# Shaping a nanobody against a Hydrogenophaga ATPase, swap by swap

The target, an ATPase with chaperone activity from Hydrogenophaga: MDDSQIHIPDSFVRLFVRPDRPVPRHRAAEIAQRFEICDDMAAALVPRAQELQFGLGITEADVLDKLLESLLALAAPGADGAPGTLSAPEARWVVCHLAEQLGWLDHLSPALRAAVAEPPP

The starting binder, a 121-residue nanobody: QVQLVESGGGMVQPGGSLRLSCAASGFTVIDDFMSWVRRAPGKGPEWVSVISRSRGAISYADSVEGRFTISRDNAKNTLYLQMNSLKPEDTALYYCARIDLELLGGGPEYWGQGTQVTVSS

The predicted pose of the binder on its target:
Amino acid sequence: MDDSQIHIPDSFVRLFVRPDRPVPRHRAAEIAQRFEICDDMAAALVPRAQELQFGLGITEADVLDKLLESLLALAAPGADGAPGTLSAPEARWVVCHLAEQLGWLDHLSPALRAAVAEPPP
Amino acid sequence: QVQLVESGGGMVQPGGSLRLSCAASGFTVIDDFMSWVRRAPGKGPEWVSVISRSRGAISYADSVEGRFTISRDNAKNTLYLQMNSLKPEDTALYYCARIDLELLGGGPEYWGQGTQVTVSS
Repeated sequence: MDDSQIHIPDSFVRLFVRPDRPVPRHRAAEIAQRFEICDDMAAALVPRAQELQFGLGITEADVLDKLLESLLALAAPGADGAPGTLSAPEARWVVCHLAEQLGWLDHLSPALRAAVAEPPP
Repeated sequence: QVQLVESGGGMVQPGGSLRLSCAASGFTVIDDFMSWVRRAPGKGPEWVSVISRSRGAISYADSVEGRFTISRDNAKNTLYLQMNSLKPEDTALYYCARIDLELLGGGPEYWGQGTQVTVSS
């Protein structure tokens, strides 16, 4: 795969590095791999979010909260503080990206909306 | 129905190698996110590796990167973990896990029964 031509959103890159600093070379391949995983998760969750909304008769916000809770469980550290399959910042990014794909950005909490719409502090 | 069966564990000396297998039935491994997770004695789960569905993006925990390789074989519907340069710290019960995004937010999680890896002199 030619990673030099893949555009990774600034909102994702800032999970790993500060925006005012160059990305270390050894981090660039890691960031690209993590992005592909998280982007694929958000895409896979589009039909799941719609199924939860229709099947449970709950709001868009409730669906996003349920999915965030599940993704944060994948992020939970082990007994020694070891990382989970997904980091908590990655889980939040996935939900925000999912909401963007669904047109549900107005249903995100203020904290999660900030993760998609604004540069990091 | 959905079943994951791990095999290939055993006792090895430090520096040795093992290849773990996870035979899946009831679903197709290439269609889901698949991971390896381990539990050392008396400890909680520690994520080891993940492979994404469509693009095959792979990520490893820092503790195993460069030594372990995740892969899958579509014809056999099987996930693998090649473990090289094994250390006593790798001693654990190893599970493969299906991260079924169609079940997030409400469905059951599926894990195998695990296969024991013991690294000791």

Numbering runs sequentially along each chain, not by an antibody scheme. Every structure and outcome here is a computed prediction, unverified by experiment.

The site is mostly helical. The target's hydrophobic Ile37, Met41, Leu45 and Leu74 lie among its charged Arg34, Glu36, Asp40 and Arg48. The nanobody's CDR1 and CDR2 loops cover the area around target Ile37 and Asp40, CDR3 reaches toward target Arg48 and Ser70, and the framework meets a target loop spanning Gly78 to Thr85.

Each step makes one or more swaps in the best binder so far, the incumbent, and is judged against it.

## 1. Leu103Arg and Leu104Phe

Together, Leu103Arg and Leu104Phe in CDR3 likely favor complex formation, and both carry forward. Phe104 keeps the leucine's contacts with target Leu45, Ser70 and Arg48 while adding Leu67, Leu71 and Leu74. Arg103 gives up a backbone hydrogen bond to target Arg48. A larger ring filling a leucine-lined pocket is a plausible explanation, though this step does not separate the swaps.

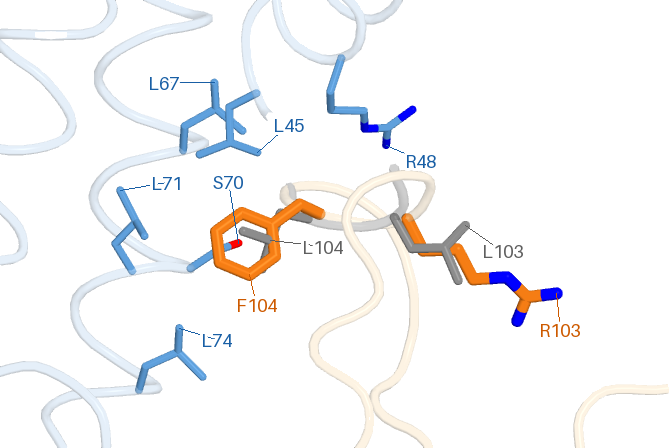
Leu104Phe and Leu103Arg, old side chains gray and new ones orange, with target Leu45, Arg48, Leu67, Leu71 and Leu74 in blue. Throughout, dashed lines are the polar contacts of just the one model drawn; the discussion ignores those that don't recur across predictions.

## 2. Ser59Phe and Ile99Trp

Predicted affinity for the Ser59Phe and Ile99Trp variant drops sharply. In the incumbent, CDR2's Ser59 hydrogen-bonds to target Arg34, and CDR3's Ile99 rests against target Leu74. The variant cannot be placed reliably, so crowding by either ring is only a guess.

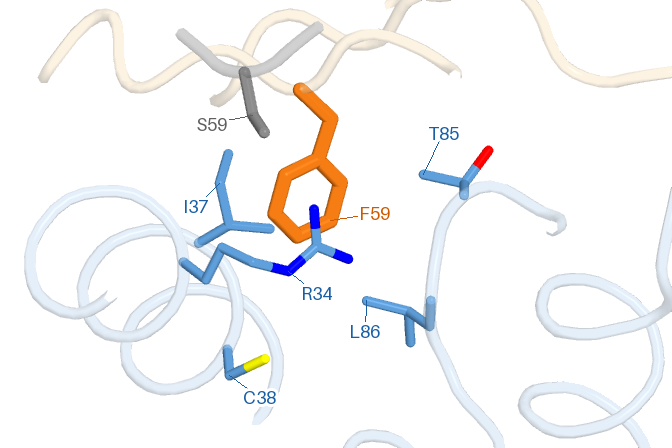
Ser59Phe with target Arg34, Ile37, Cys38, Thr85 and Leu86.

## 3. Arg53His, Ile99Trp and Arg103Asp

The predicted effect of Arg53His, Ile99Trp and Arg103Asp on binding is strongly unfavorable. In CDR2, His53 loses the arginine's salt bridge to target Asp40, while Asp103 has no lasting contact. Trp99 reaches target Met41 and Thr85 as well as Leu74, but that extra packing may not offset the changes in charge.

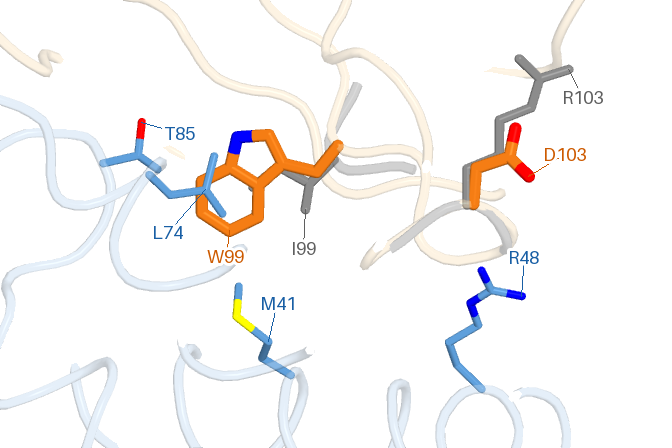
Ile99Trp and Arg103Asp with target Met41, Arg48, Leu74 and Thr85.

## 4. Pro108Phe

With Pro108Phe on the binder, modeled binding is up against the incumbent, and the swap stays. This CDR3 proline makes no regular contact, whereas phenylalanine lies against target Ser70 and Leu74. Covering that partly hydrophobic surface probably outweighs the lost packing between binder Ala57 and target Ile37.

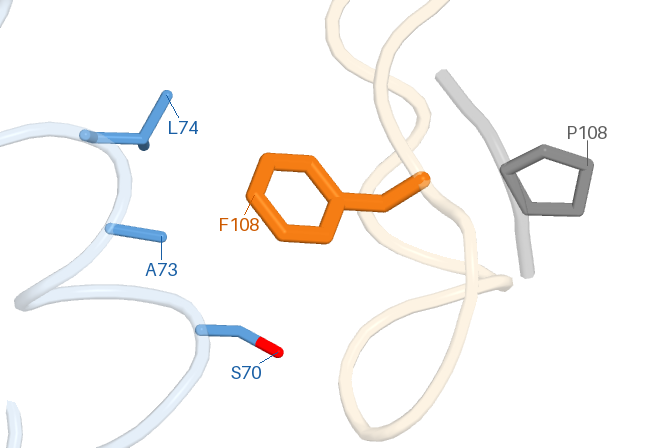
Pro108Phe with target Ser70, Ala73 and Leu74, the old binder overlaid on the new pose.

## 5. Phe33Val and Phe108Leu

Binding-wise, the Phe33Val and Phe108Leu variant is predicted to be impaired. In CDR1, Phe33 covers target Ile37, Asp40 and Met41, but valine only grazes the latter two. Leu108 lets go of target Ser70 and Leu74. Both side chains lose reach, so either could be responsible.

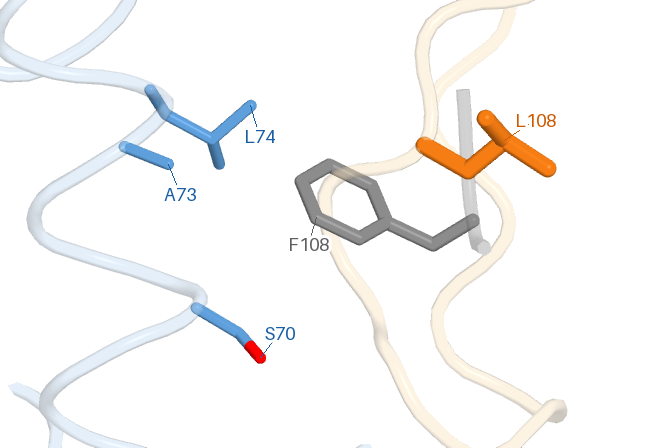
Phe108Leu with target Ser70, Ala73 and Leu74.

## 6. Ala57Met, Glu102Asp and Phe104Tyr

Modeled here are Ala57Met, Glu102Asp and Phe104Tyr, which appear to impair binding severely. Met57 meets target Glu36 just as alanine does, while Asp102 loses a backbone hydrogen bond to target Arg48. In this incumbent, Phe104 only brushes target Arg48 and Leu52, and tyrosine settles against Leu52 and Leu56. Its hydroxyl may suit the hydrophobic pocket poorly, but its effect is not isolated.

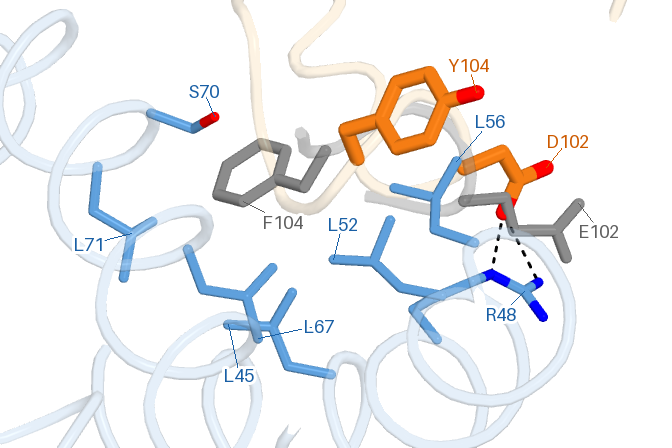
Phe104Tyr and Glu102Asp with target Leu45, Arg48, Leu52 and Leu56.

## 7. Phe33Val, Ile58Thr and Phe104Leu

Combining Phe33Val, Ile58Thr and Phe104Leu likely disfavors complex formation. Val33 retains only target Met41, CDR2's Thr58 gains a backbone hydrogen bond to target Gln33, and Leu104 occupies the leucine-lined pocket. However, binder Phe108 comes away from target Ser70 and Leu74, which may outweigh the gains.

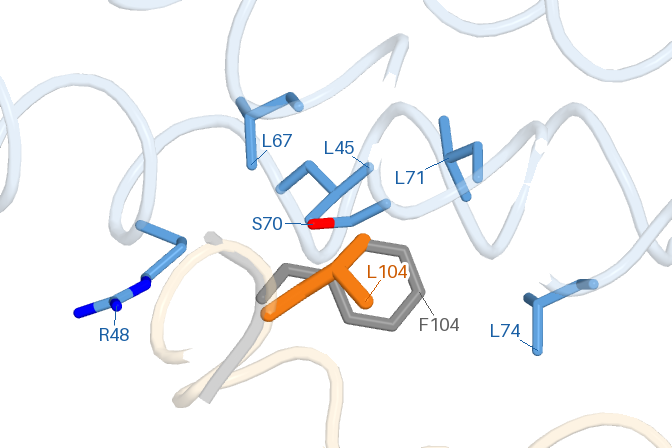
Phe104Leu with target Leu45, Arg48, Leu67, Ser70, Leu71 and Leu74.

## 8. Ser52His

Predicted affinity for the Ser52His variant falls steeply. This CDR2 serine makes only glancing contact with target Asp40, yet histidine leaves no dependable bound arrangement. There may simply be no room for a ring so close to the target helix.

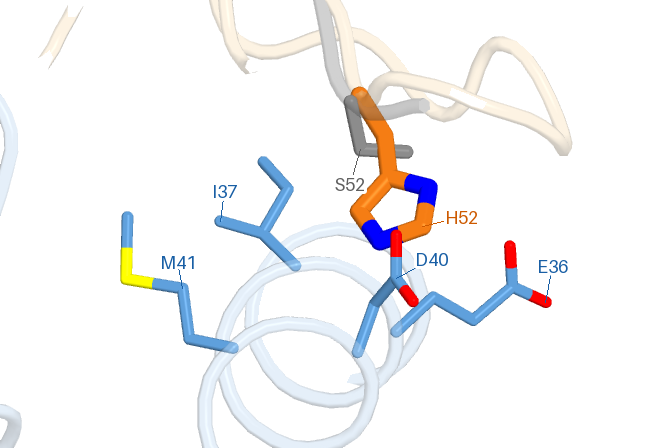
Ser52His overlaid on the earlier pose, with target Glu36, Ile37, Asp40 and Met41.

## 9. Phe33Val, Phe104Ile and Phe108Leu

For Phe33Val, Phe104Ile and Phe108Leu, the computed effect on binding is very unfavorable. Val33 keeps only target Met41, and Leu108 disengages. Ile104 contacts target Ser70 and Leu71, with a backbone hydrogen bond to Arg48. Removing three aromatic rings at once probably leaves too much hydrophobic surface uncovered.

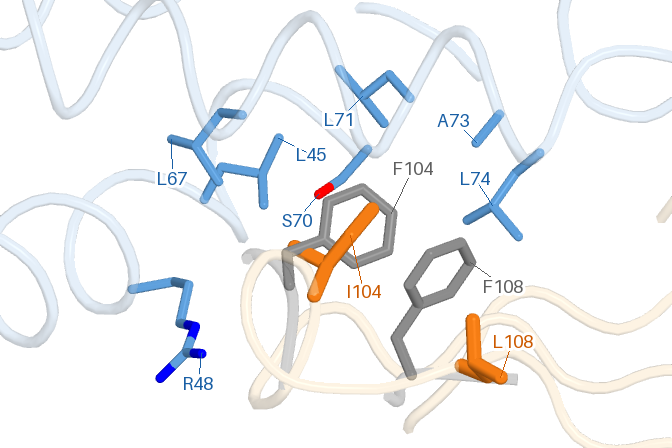
Phe104Ile and Phe108Leu with target Leu45, Arg48, Ser70, Leu71 and Leu74.

## 10. Phe33Val, Ile58Thr and Gly106Asp

With Phe33Val, Ile58Thr and Gly106Asp on the binder, predicted binding rises, and all three join the incumbent. Val33 only skims target Met41, but binder Ser52 now packs against target Ile37. Thr58 again makes the backbone hydrogen bond to target Gln33. In CDR3, Asp106 lightly touches target Arg48 and Ser70, where glycine has no stable contact, and may benefit from the arginine's opposite charge.

The first two swaps also appear in step 7, so the difference probably lies in keeping Phe104, adding Asp106, or both.

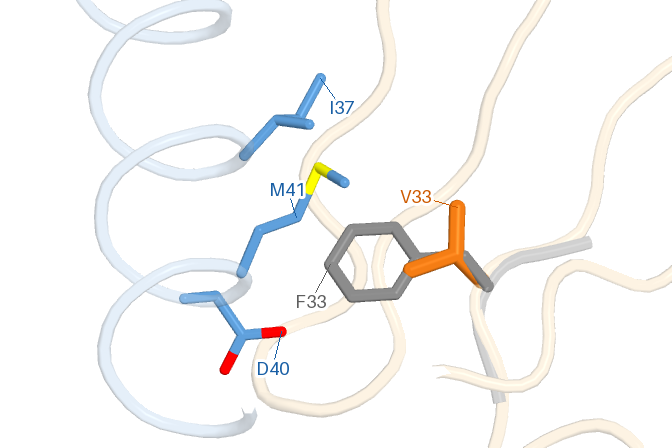
Phe33Val with target Ile37, Asp40 and Met41.

## 11. Ser59Asn and Arg103Gly

Ser59Asn with Arg103Gly likely disfavors complex formation strongly, and no trustworthy complex emerges. Asparagine may not reproduce serine's hydrogen bond to target Arg34. Glycine removes a side chain near target Arg48 and may loosen CDR3. Either could be the cause.

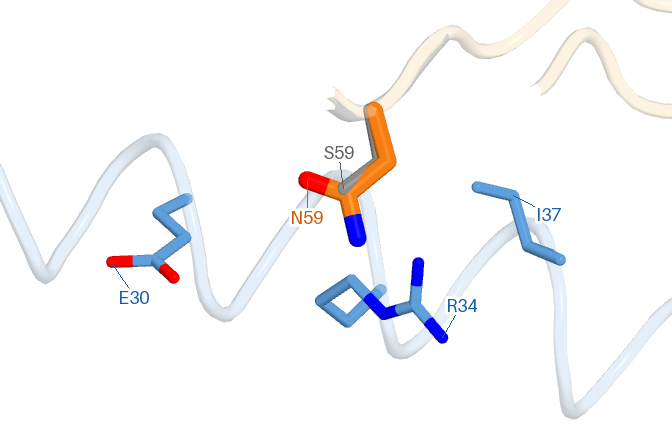
Ser59Asn overlaid on the earlier pose, with target Glu30, Arg34 and Ile37.

## 12. Arg103Glu

Predicted affinity for the Arg103Glu variant plunges, and its placement becomes uncertain. Arg103 hardly touches target Arg48, so direct contacts do not explain this. The target is acidic overall and may disfavor negative charge at this position, which would also fit Asp103 in step 3.

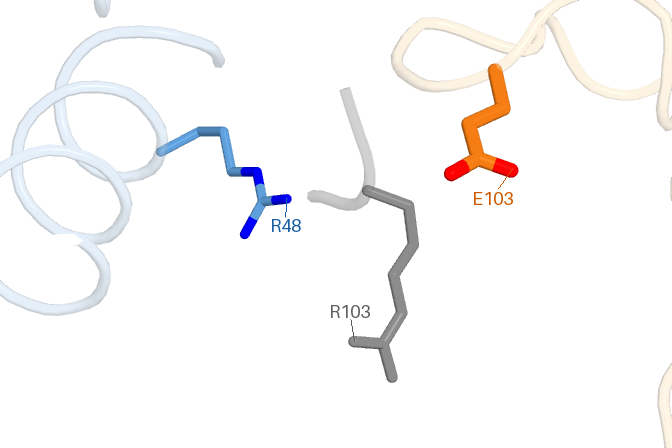
Arg103Glu overlaid on the earlier pose, with target Arg48.

## 13. Ser59Asp

In predicted binding, the Ser59Asp variant is badly impaired. Aspartate trades serine's hydrogen bond for a salt bridge with target Arg34, which sounds attractive, but the binder's framework Lys43 loses its own bridge to target Asp80. Every replacement tried at position 59 is larger than serine, so tight space may matter more than charge pairing.

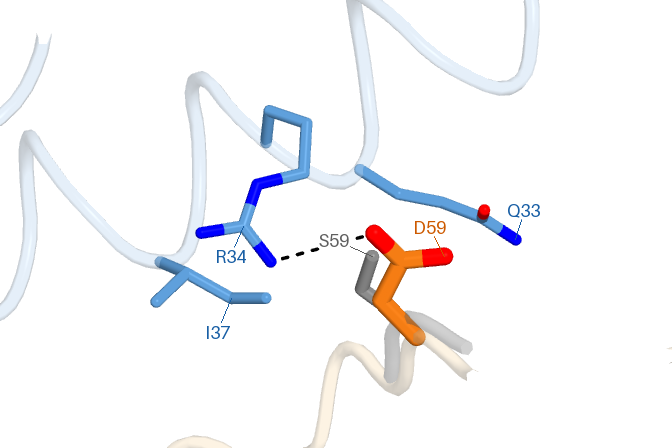
Ser59Asp with target Gln33, Arg34 and Ile37.

## 14. Phe104Leu

Modeled alone, Phe104Leu appears to impair binding. In this incumbent, Phe104 nestles among target Met41, Leu45, Ser70, Leu71 and Leu74. Leucine keeps the backbone hydrogen bond to target Arg48 and adds Leu67, but misses Met41 and Leu74. As in step 7, binder Phe108 also loses its packing, suggesting that the two rings support each other.

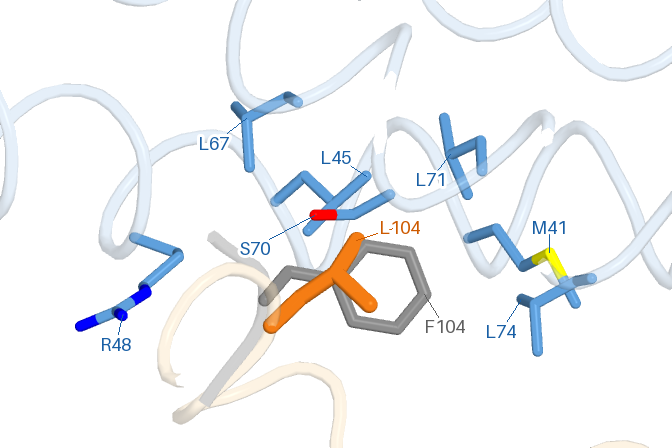
Phe104Leu with target Met41, Leu45, Leu67, Leu71 and Leu74.

## 15. Val33Ala

Val33Ala likely disfavors complex formation by a wide margin. Valine has only faint contact with target Met41, yet the alanine variant finds no convincing position on the target. The contacts do not explain so large a loss. Perhaps this position needs some bulk to support the neighboring loops.

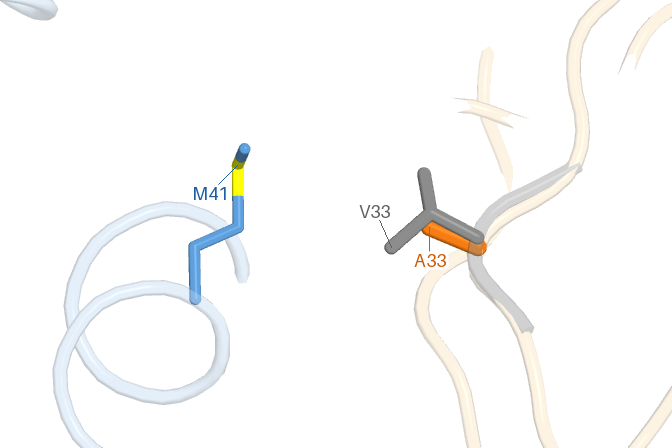
Val33Ala overlaid on the earlier pose, with target Met41.

## 16. Val33Phe, Ser54Arg and Phe104Leu

Predicted affinity goes down with Val33Phe, Ser54Arg and Phe104Leu. Phe33 again covers target Ile37, Asp40 and Met41. In CDR2, however, Arg54 forfeits serine's hydrogen bond to target Asp40 without forming a salt bridge. Leu104 again misses target Met41 and Leu74, and binder Phe108 loses target Ser70. The restored ring apparently cannot compensate.

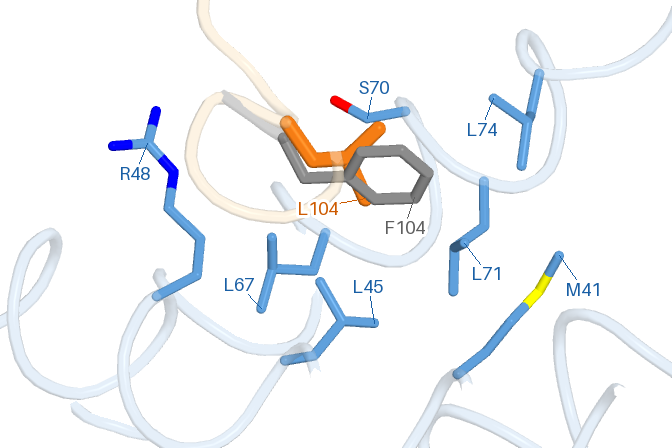
Phe104Leu with target Met41, Leu45, Arg48, Ser70 and Leu74.

## 17. Ser54Asn and Gly105Glu

The expected effect of Ser54Asn and Gly105Glu on binding is strongly unfavorable. Asn54 loses the hydrogen bond to target Asp40. In CDR3, Glu105 gains a salt bridge to target Arg48 but drops glycine's backbone bond to target Ser70, while binder Phe104's backbone bond shifts from Arg48 to Ser70. The new charge pair may come at the cost of a distorted loop, though neither swap is tested alone.

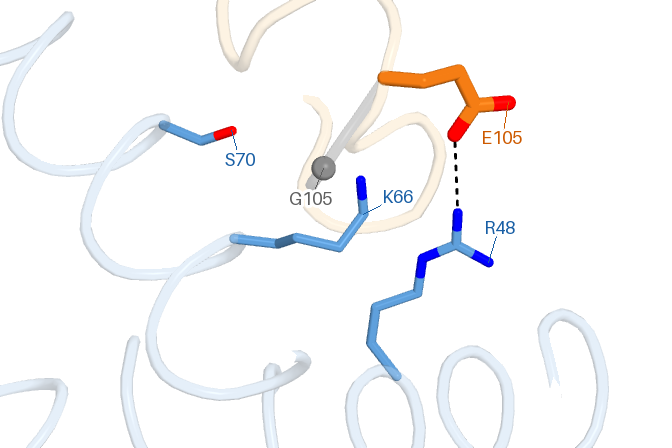
Gly105Glu with target Arg48, Lys66 and Ser70.

## The best design and what the target wants

The best design is the incumbent from step 10, predicted to bind far better than the start. It carries Phe33Val, Ile58Thr, Leu103Arg, Leu104Phe, Gly106Asp and Pro108Phe, and its interface is modeled with confidence.

Its sequence: QVQLVESGGGMVQPGGSLRLSCAASGFTVIDDVMSWVRRAPGKGPEWVSVISRSRGATSYADSVEGRFTISRDNAKNTLYLQMNSLKPEDTALYYCARIDLERFGDGFEYWGQGTQVTVSS

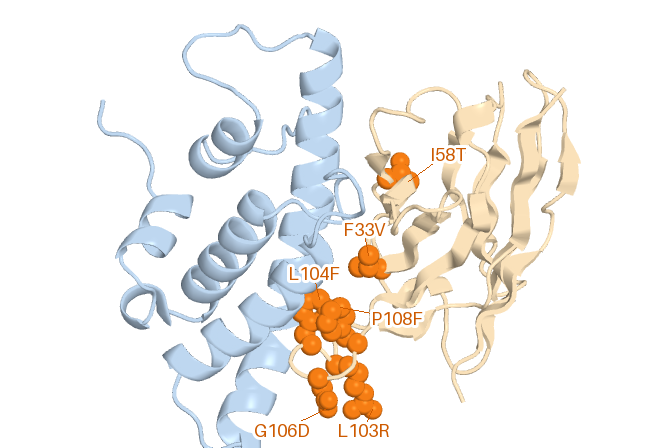
The whole final complex, target pale blue and binder pale orange, with side chains that differ from the start as orange spheres.

The predictions favor a hydrophobic CDR3 face. Phenylalanine at 104 fills the target pocket around Leu45, Leu71 and Leu74, and another at 108 covers target Ser70 and Leu74, with binder Ile99 and Leu101 adding packing. Backbone hydrogen bonds from binder Glu102, Phe104 and Gly105 tie the loop to target Arg48 and Ser70.

In CDR2, they favor small polar side chains: serines at 52, 54 and 59, beside Arg53's salt bridge to target Asp40. The framework's Lys43 and Trp47 hold the target loop. Binder Val33, Thr58 and Asp106 are supported only as a group, and Arg103 is worth keeping despite its slight contact.

The predictions argue against shrinking either CDR3 ring, enlarging binder positions 52 or 59, cutting 33 down to alanine, or placing an acid at 103. A new salt bridge is no guarantee either: the Asp59 and Glu105 variants each form one, lose existing contacts, and are predicted to bind far worse.